# Nanobody mutations at the interface with a Thermus DUF3234 protein

The target is a DUF3234 domain-containing protein from Thermus.

Target sequence: MAPDLSGTWYVLEGDPGEHLVVEALGERLSGIWTSRELAEAFLAHHPHLGMRVSALESRALKEAYLRALGMLQVEAVMVDYRPGTHRAQVARVKDLLEEVRRA

Starting nanobody, numbered sequentially along the chain: QVQLVESGGGLVQPGGSLRLSCAASGFTFSSYSMNWYRQVPGQGLEWVTSIKRSGRTLYADSVKGRFTVSRDNPKSTVSLQMNSLKPEDTGVYYCMAIDVLNLNDKHWGQGTQVTVSS

The predicted pose of the binder on its target:
Amino acid sequence: MAPDLSGTWYVLEGDPGEHLVVEALGERLSGIWTSRELAEAFLAHHPHLGMRVSALESRALKEAYLRALGMLQVEAVMVDYRPGTHRAQVARVKDLLEEVRRA
Amino acid sequence: QVQLVESGGGLVQPGGSLRLSCAASGFTFSSYSMNWYRQVPGQGLEWVTSIKRSGRTLYADSVKGRFTVSRDNPKSTVSLQMNSLKPEDTGVYYCMAIDVLNLNDKHWGQGTQVTVSS
Repeated sequence: MAPDLSGTWYVLEGDPGEHLVVEALGERLSGIWTSRELAEAFLAHHPHLGMRVSALESRALKEAYLRALGMLQVEAVMVDYRPGTHRAQVARVKDLLEEVRRA
Repeated sequence: QVQLVESGGGLVQPGGSLRLSCAASGFTFSSYSMNWYRQVPGQGLEWVTSIKRSGRTLYADSVKGRFTVSRDNPKSTVSLQMNSLKPEDTGVYYCMAIDVLNLNDKHWGQGTQVTVSS
């Protein structure tokens, strides 16, 4: 089942050029959260990151994020990942890019 | 072979100061964020401070204004100056290196004991 990412995306950004990357499931992954509260909850468990939550409210911002992930060789994202859980929905960057362009 | 070796721990009275050092080898030091964690007796690991590869510093609320982290990239060392020490700062202090572009690439030191007691 594909996650519903039609609304605002909340993502993590740090110093210029820094995005979240985690190796899991044999892949390099970043994250998208569907609420600010969920993204902030993840950050609370990783204070060493020094990142902030950014809202991607437009198609252009979403596309720019997905392209930045591609440059970091990140091909998938965890959606609404909660620390302490062993499951997360995963979406492919290329599939999201197609969806963003059609919307 | 990756190594992180902490030093500078010891016994100090409340209100005193101590300086920890962490010497790194076996990886490209300047590419990593450097971190201090502490293990307080009876509790889990607690993040204390970080210094990013950019030099930006981050501190836990409990140590802000008392602790100062710094790094010396040419010497591959990170230091933690701890002032106005309190009994609750007692614990084993660990140095940890992480590549911020890959959070699974973590390296830990073996720890150094800090005891704050009268």

Every structure and every effect on binding described here comes from computational prediction, not measurement.

## 1. L103M

L103M is predicted to leave binding about unchanged. In the binder's CDR3, Leu103 packs against target Val22 and Leu49 and forms a backbone hydrogen bond with Val21. Methionine keeps that bond and the Leu49 contact but trades Val22 for Leu20, apparently an even hydrophobic exchange. The starting design remains the baseline.

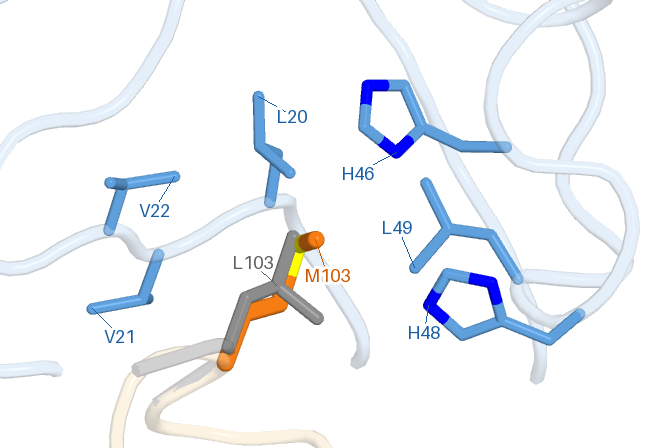
L103M near target Leu20, Val21, Val22 and Leu49, with the old side chain gray, the new one orange and target residues blue. Each close-up shows one of several predicted models, with close polar atoms joined by dashes; some don't hold up in repeat predictions, and the text doesn't count them.

## 2. S54R/N104Y

S54R/N104Y is predicted to impair binding. In the baseline, CDR2 Ser54 hydrogen-bonds to target Asp15, and CDR3 Asn104 to the backbone of target Glu23. Bulkier side chains may not fit these polar sites, but the candidate has no reliable pose to show this. Neither mutation is kept.

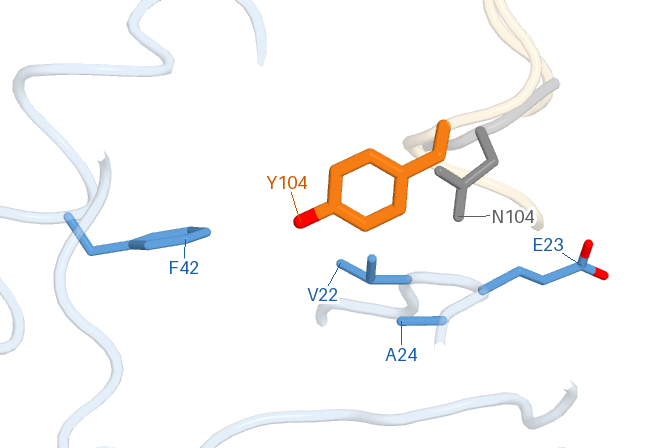
N104Y, laid onto the baseline pose, near target Val22, Glu23, Ala24 and Phe42.

## 3. N35G/N102S

A predicted loss follows N35G/N102S, and both are dropped. CDR1 Asn35 only grazes target His48, whereas CDR3 Asn102 packs against and hydrogen-bonds to target Glu23. Serine may be too short to do the same, although the pose is uncertain and the glycine could also contribute.

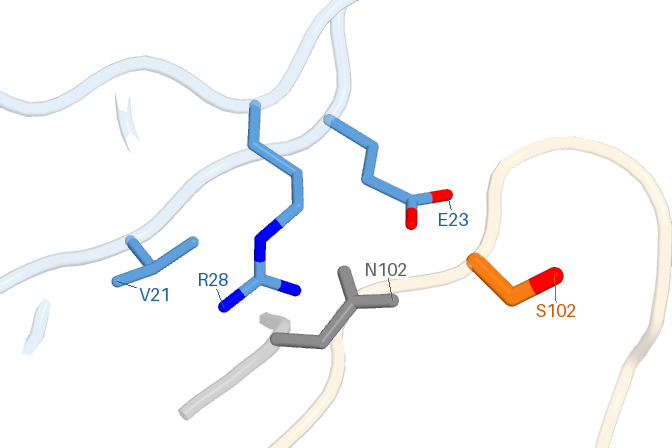
N102S, laid onto the baseline pose, near target Val21, Glu23 and Arg28.

## 4. L58W

L58W is predicted to be harmless but no better, so the baseline stands. CDR2 Leu58 rests on target Gly50; tryptophan also covers His48 and Leu49 and hydrogen-bonds to the Pro47 backbone. However, binder Lys52 loses its hydrogen bond to the target Leu49 backbone, and binder Ser54 loses its bond to target Asp15. These changes plausibly cancel.

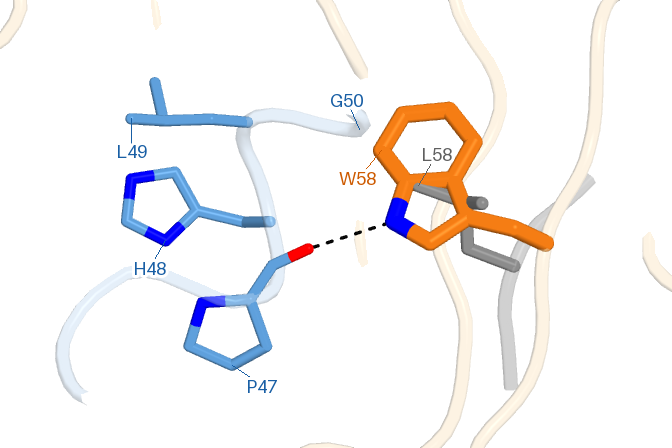
L58W near target Pro47, His48, Leu49 and Gly50.

## 5. N35S/V100K

N35S/V100K makes little predicted difference and is not adopted. Binder Ser35, like asparagine, scarcely reaches target His48. CDR3 Val100 packs against target Glu18, while lysine only brushes it and forms no salt bridge despite the complementary charge.

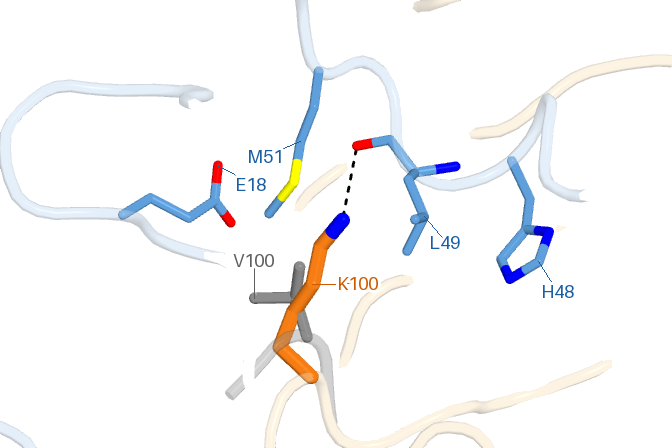
V100K near target Glu18, His48, Leu49 and Met51.

## 6. N102H

N102H is predicted to be harmful, and the binder keeps Asn102. The mutation replaces the amide that hydrogen-bonds to and packs on target Glu23, and no dependable pose results. Histidine can also form hydrogen bonds, so the site may need asparagine's particular size and geometry.

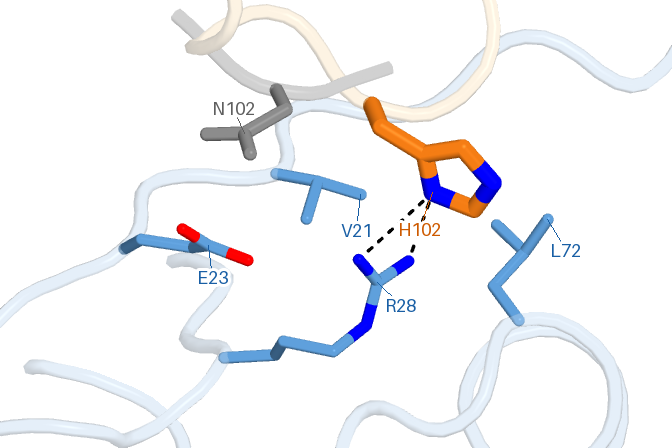
N102H near target Val21, Glu23, Arg28 and Leu72.

## 7. K52R/N104H

K52R/N104H brings a large predicted loss and is discarded. CDR2 Lys52 packs on target Asp15, forms a salt bridge with Glu18 and hydrogen-bonds to the Leu49 backbone. Arginine keeps the charge, but its broader tip may not fit, and histidine may disturb binder Asn104's bond to the target Glu23 backbone. The candidate cannot be placed reliably, and the two effects are inseparable.

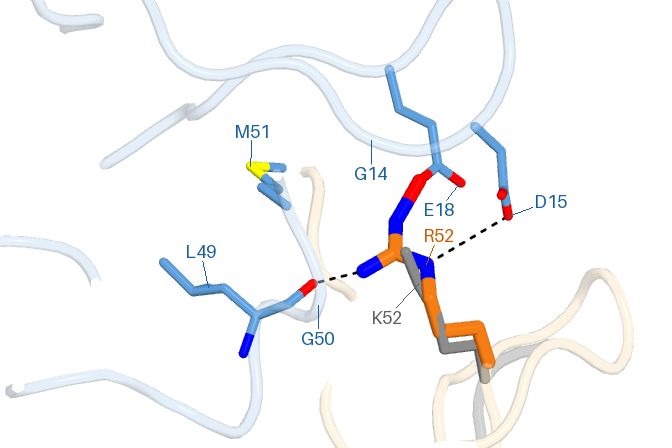
K52R near target Asp15, Glu18, Leu49, Gly50 and Met51.

## 8. D99N/L101F

D99N/L101F is predicted to improve binding and becomes the baseline. CDR3 Leu101 makes only marginal contact with target Val21 and Arg28, whereas phenylalanine packs against Glu18 and Leu72 and makes a backbone hydrogen bond to Arg28. Binder Arg53 also gains a salt bridge to target Glu18.

The ring probably fills space that leucine leaves open. Binder position 99 has no steady contact before or after, but removing a negative charge may help against an acidic surface, so the credit cannot be divided.

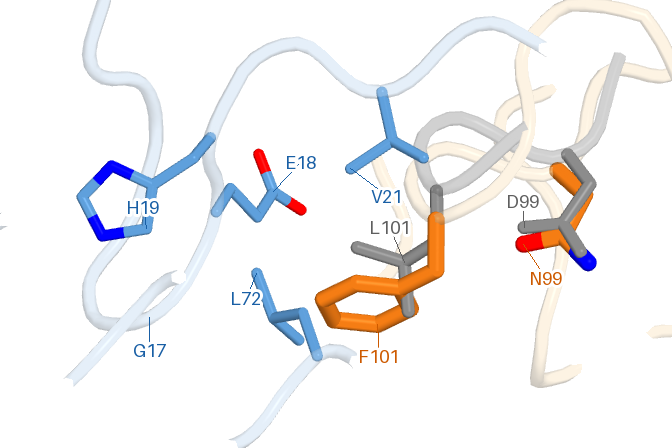
L101F and D99N, with target Glu18, His19, Val21 and Leu72.

## 9. R56K

R56K is predicted to impair binding and is not kept. CDR2 Arg56 forms a salt bridge with target Asp15 and a hydrogen bond to the Gly50 backbone; lysine retains only the bridge. Binder Lys52 gains its own bridge to Asp15 and shifts its hydrogen bond from the target's Leu49 backbone to Gly50. Arginine's branched tip seems better suited to serving two partners at once.

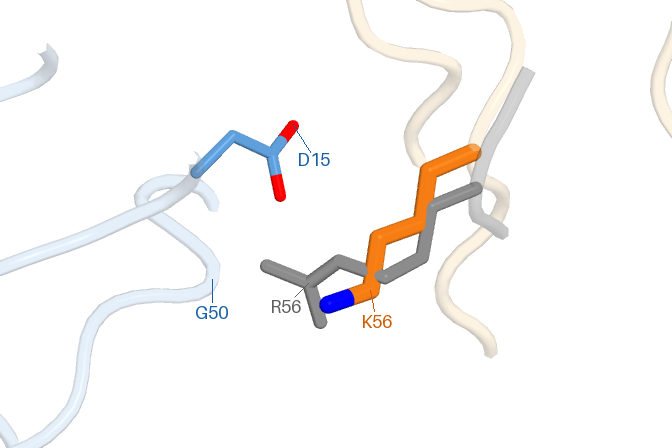
R56K near target Asp15 and Gly50.

## 10. R53Y/F101Y

R53Y/F101Y gives a predicted loss, leaving the baseline in place. Tyrosine at CDR2 position 53 gives up the salt bridge to target Glu18. Binder Tyr101 holds on to target Arg28 and Leu72, but neither it nor binder Val100 still packs on Glu18. A new bridge from binder Lys52 to target Asp15 apparently cannot offset this loosening around Glu18.

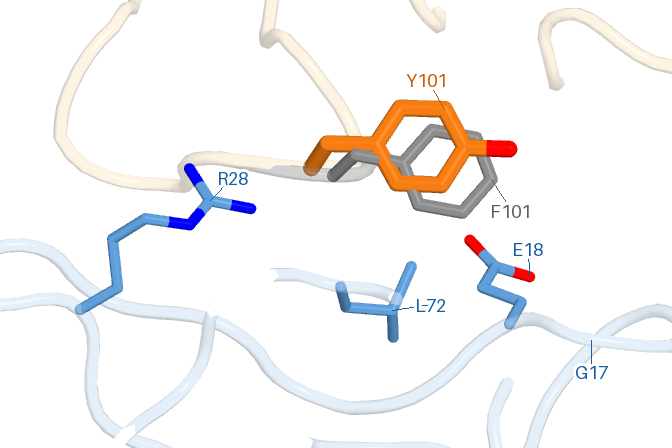
F101Y near target Gly17, Glu18, Arg28 and Leu72.

## 11. L58Y/F101Y

L58Y/F101Y is predicted to be very harmful, and neither mutation is retained. It alters the binder's contacts with target Gly50 and with Glu18 and Leu72, and no trustworthy pose emerges. Position 58 tolerates tryptophan and Tyr101 now appears in two losses, which casts suspicion on its added hydroxyl without isolating it.

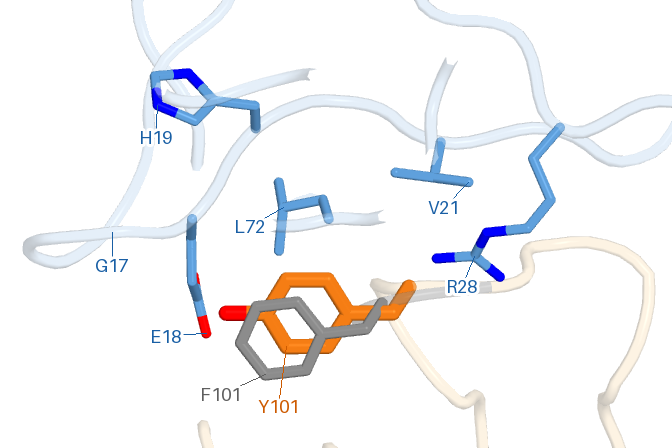
F101Y near target Glu18, His19, Val21, Arg28 and Leu72.

## 12. R56P/F101P

R56P/F101P is predicted to impair binding severely and is rejected. It removes both the arginine that pairs with target Asp15 and the ring that packs on target Glu18 and Leu72. Proline also constrains the backbone and lacks an amide hydrogen, so it could distort either loop, though the pose is too uncertain to tell.

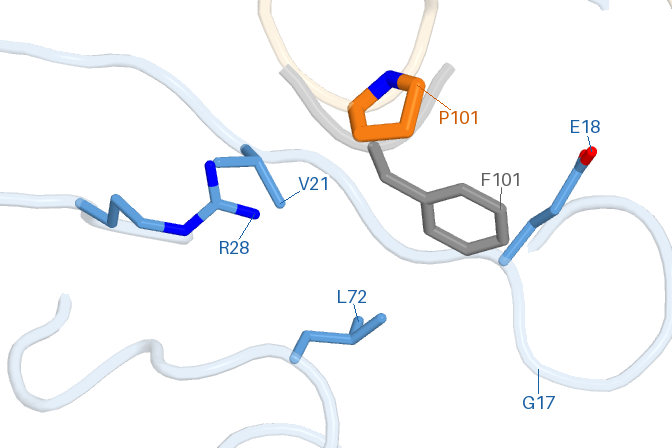
F101P near target Glu18, Val21, Arg28 and Leu72.

## 13. F101S

F101S is predicted to be harmful, so binder Phe101 stays. Serine only grazes target Val21, losing the packing on Glu18 and Leu72 and the hydrogen bond to Arg28. Binder Arg53 also loses its bridge to target Glu18. This single mutation suggests that the ring both makes contacts and supports a neighboring one.

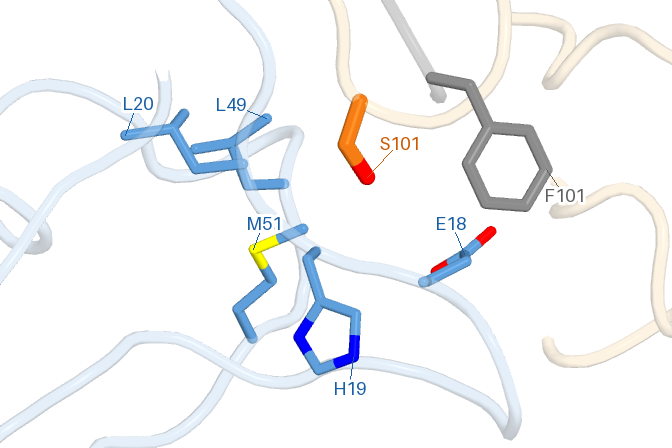
F101S, with the old binder laid onto the new pose, near target Glu18, His19, Leu20, Leu49 and Met51.

## 14. V100I

V100I yields a predicted gain and is carried forward. Isoleucine keeps valine's packing on target Glu18 and, with one more carbon, also reaches Met51. Binder Lys52 gains a bridge to target Asp15 and binder Leu103 adds packing on target Leu20, while binder Asn102 stops packing on target Glu23. Better hydrophobic filling is the likely benefit.

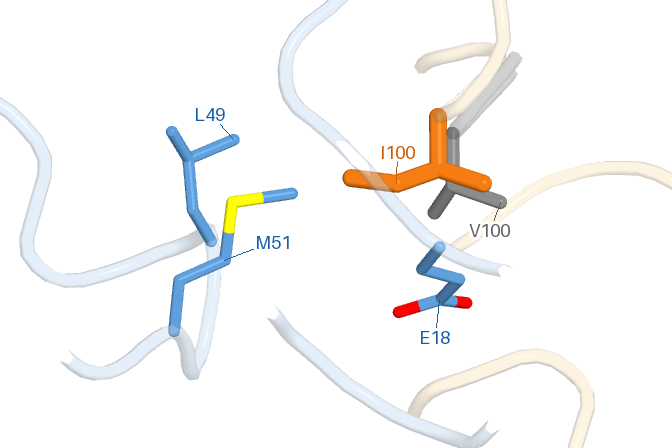
V100I near target Glu18, Leu49 and Met51.

## 15. R56Y/I100V

A large predicted loss accompanies R56Y/I100V, and the baseline is unchanged. Tyrosine cannot reproduce binder Arg56's salt bridge to target Asp15, and valine reverses the extension toward target Met51. No reliable pose is available, but both changes plausibly contribute, given the single mutations at these positions.

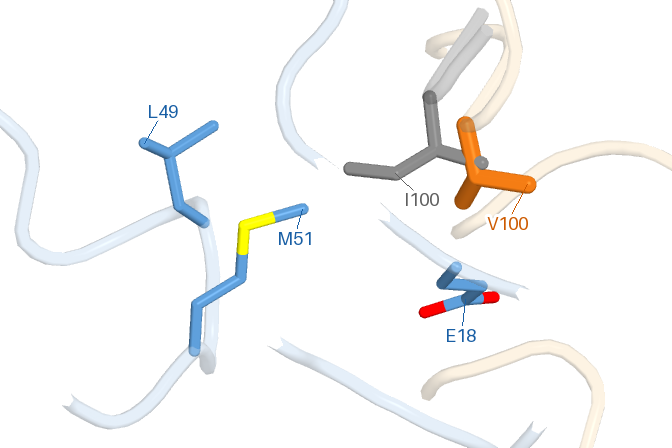
I100V near target Glu18, Leu49 and Met51.

## 16. S31G/L103I

S31G/L103I is predicted to be helpful and becomes the baseline. CDR1 position 31 has no steady contact in either form, and binder Ile103 keeps leucine's packing on target Leu20, Val22 and Leu49 and its backbone bond to Val21.

The differences lie nearby. Binder Ile100 adds packing on target Leu49. At target Glu23, binder Asn102 regains packing and moves its hydrogen bond to the backbone, while binder Asn104 loses packing. CDR3 may sit better, but neither mutation can be credited alone.

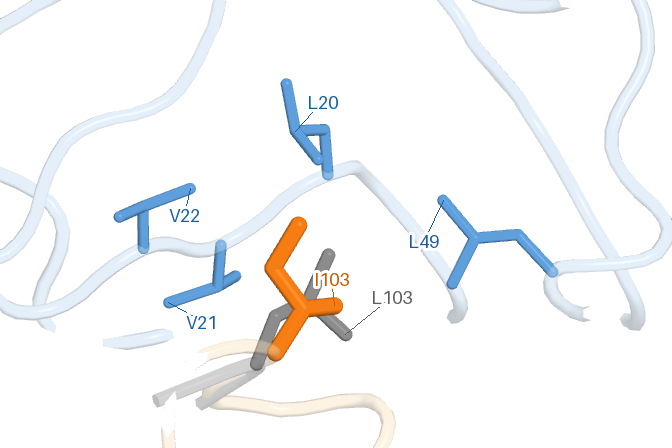
L103I near target Leu20, Val21, Val22 and Leu49.

## 17. N35S/I98V

N35S/I98V is predicted to improve binding, and both mutations join the baseline. Binder position 35 remains at the fringe of target His48, and CDR3 Val98 only brushes that histidine, where isoleucine packs against it. The contacts do not explain the gain.

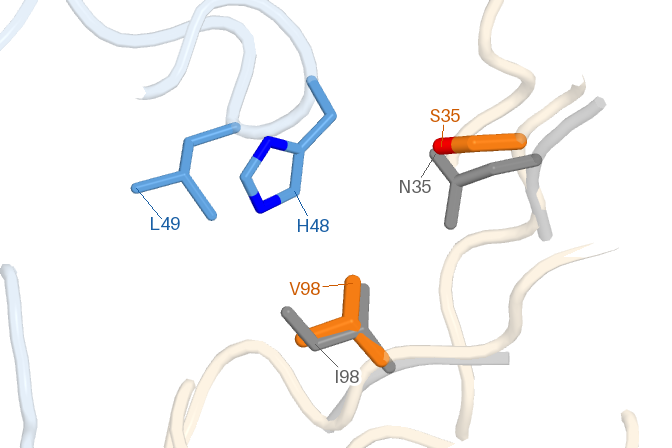
I98V and N35S near target His48 and Leu49.

## 18. R53F

R53F produces a large predicted loss and is not adopted. Phenylalanine gives up binder Arg53's salt bridge to target Glu18 and hardly meets Glu18 or Asp15. Binder Ile100 also loses target Leu49 and Met51, and binder Phe101 loses its packing on Glu18. The charge pair therefore appears to help hold CDR3 in place.

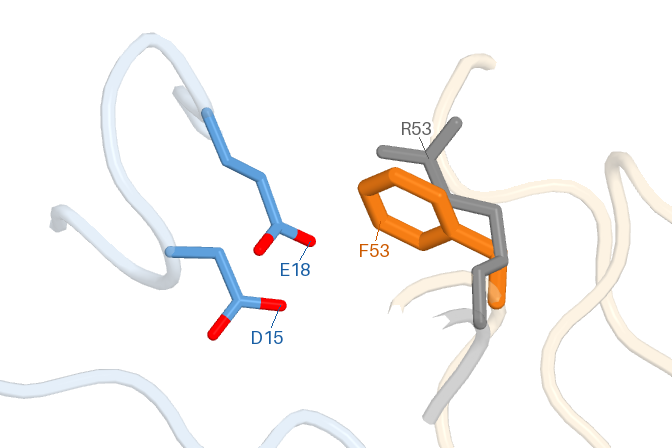
R53F near target Asp15 and Glu18.

## 19. S50R/F101L

S50R/F101L is predicted to impair binding greatly, and both are dropped. CDR2 Ser50 lies at the edge of target His48, where arginine may be too bulky, and leucine removes the ring that packs on target Glu18 and Leu72. With no credible pose, either explanation remains tentative.

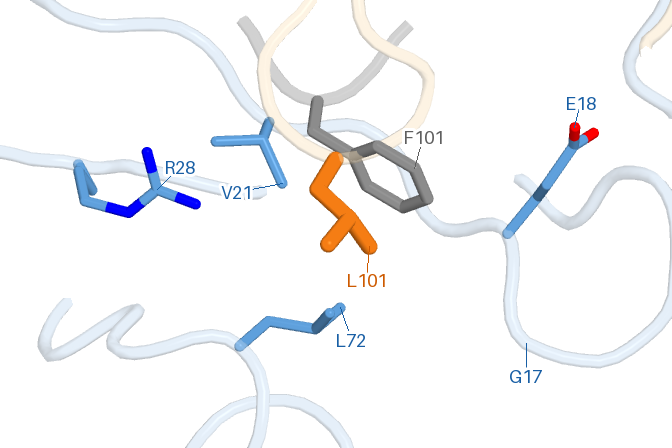
F101L near target Glu18, Val21, Arg28 and Leu72.

## Best design and what the target favors

The best design is candidate 17, carrying S31G/N35S/I98V/D99N/V100I/L101F/L103I. It is predicted to bind far better than the starting nanobody, and its interface is modelled with confidence.

Final sequence: QVQLVESGGGLVQPGGSLRLSCAASGFTFSGYSMSWYRQVPGQGLEWVTSIKRSGRTLYADSVKGRFTVSRDNPKSTVSLQMNSLKPEDTGVYYCMAVNIFNINDKHWGQGTQVTVSS

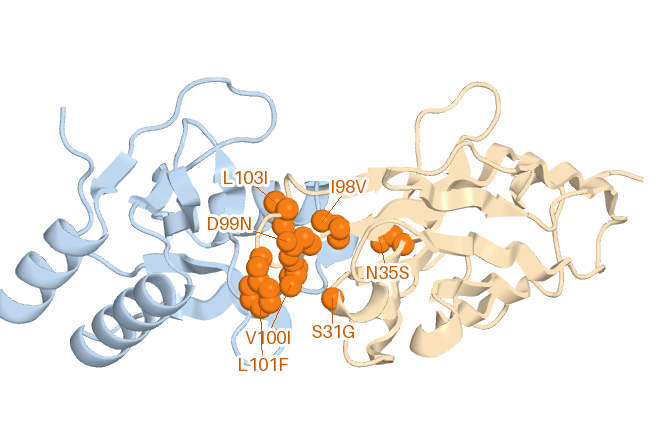
The final complex, with the target pale blue, the binder pale orange and side chains that differ from the start shown as orange spheres.

The predictions favor positive charge in CDR2 against target Asp15 and Glu18. Binder Lys52 bridges both, Arg53 pairs with Glu18, and Arg56 pairs with Asp15 while bonding to the target Gly50 backbone. Binder Ser54 adds a hydrogen bond to Asp15.

In CDR3 they favor closely fitting hydrophobic side chains: Ile100 against target Glu18, Leu49 and Met51, Phe101 against target Glu18 and Leu72, and Ile103 against target Leu20, Val22 and Leu49. Binder Asn102 and Asn104 supply compact amides for the target Glu23 backbone. Binder Tyr37, Trp47 and Met96 meet target His48, although these positions are untested.

The predictions argue most directly against lysine at binder position 56, phenylalanine at 53, serine at 101 and histidine at 102. Prolines at 56 and 101, Tyr101, and larger residues at 50, 52, 54 and 104 are also suspect, but only from paired mutations. Extra contact is not enough in itself: Trp58 covers more of the target, but comes with lost hydrogen bonds and no predicted gain.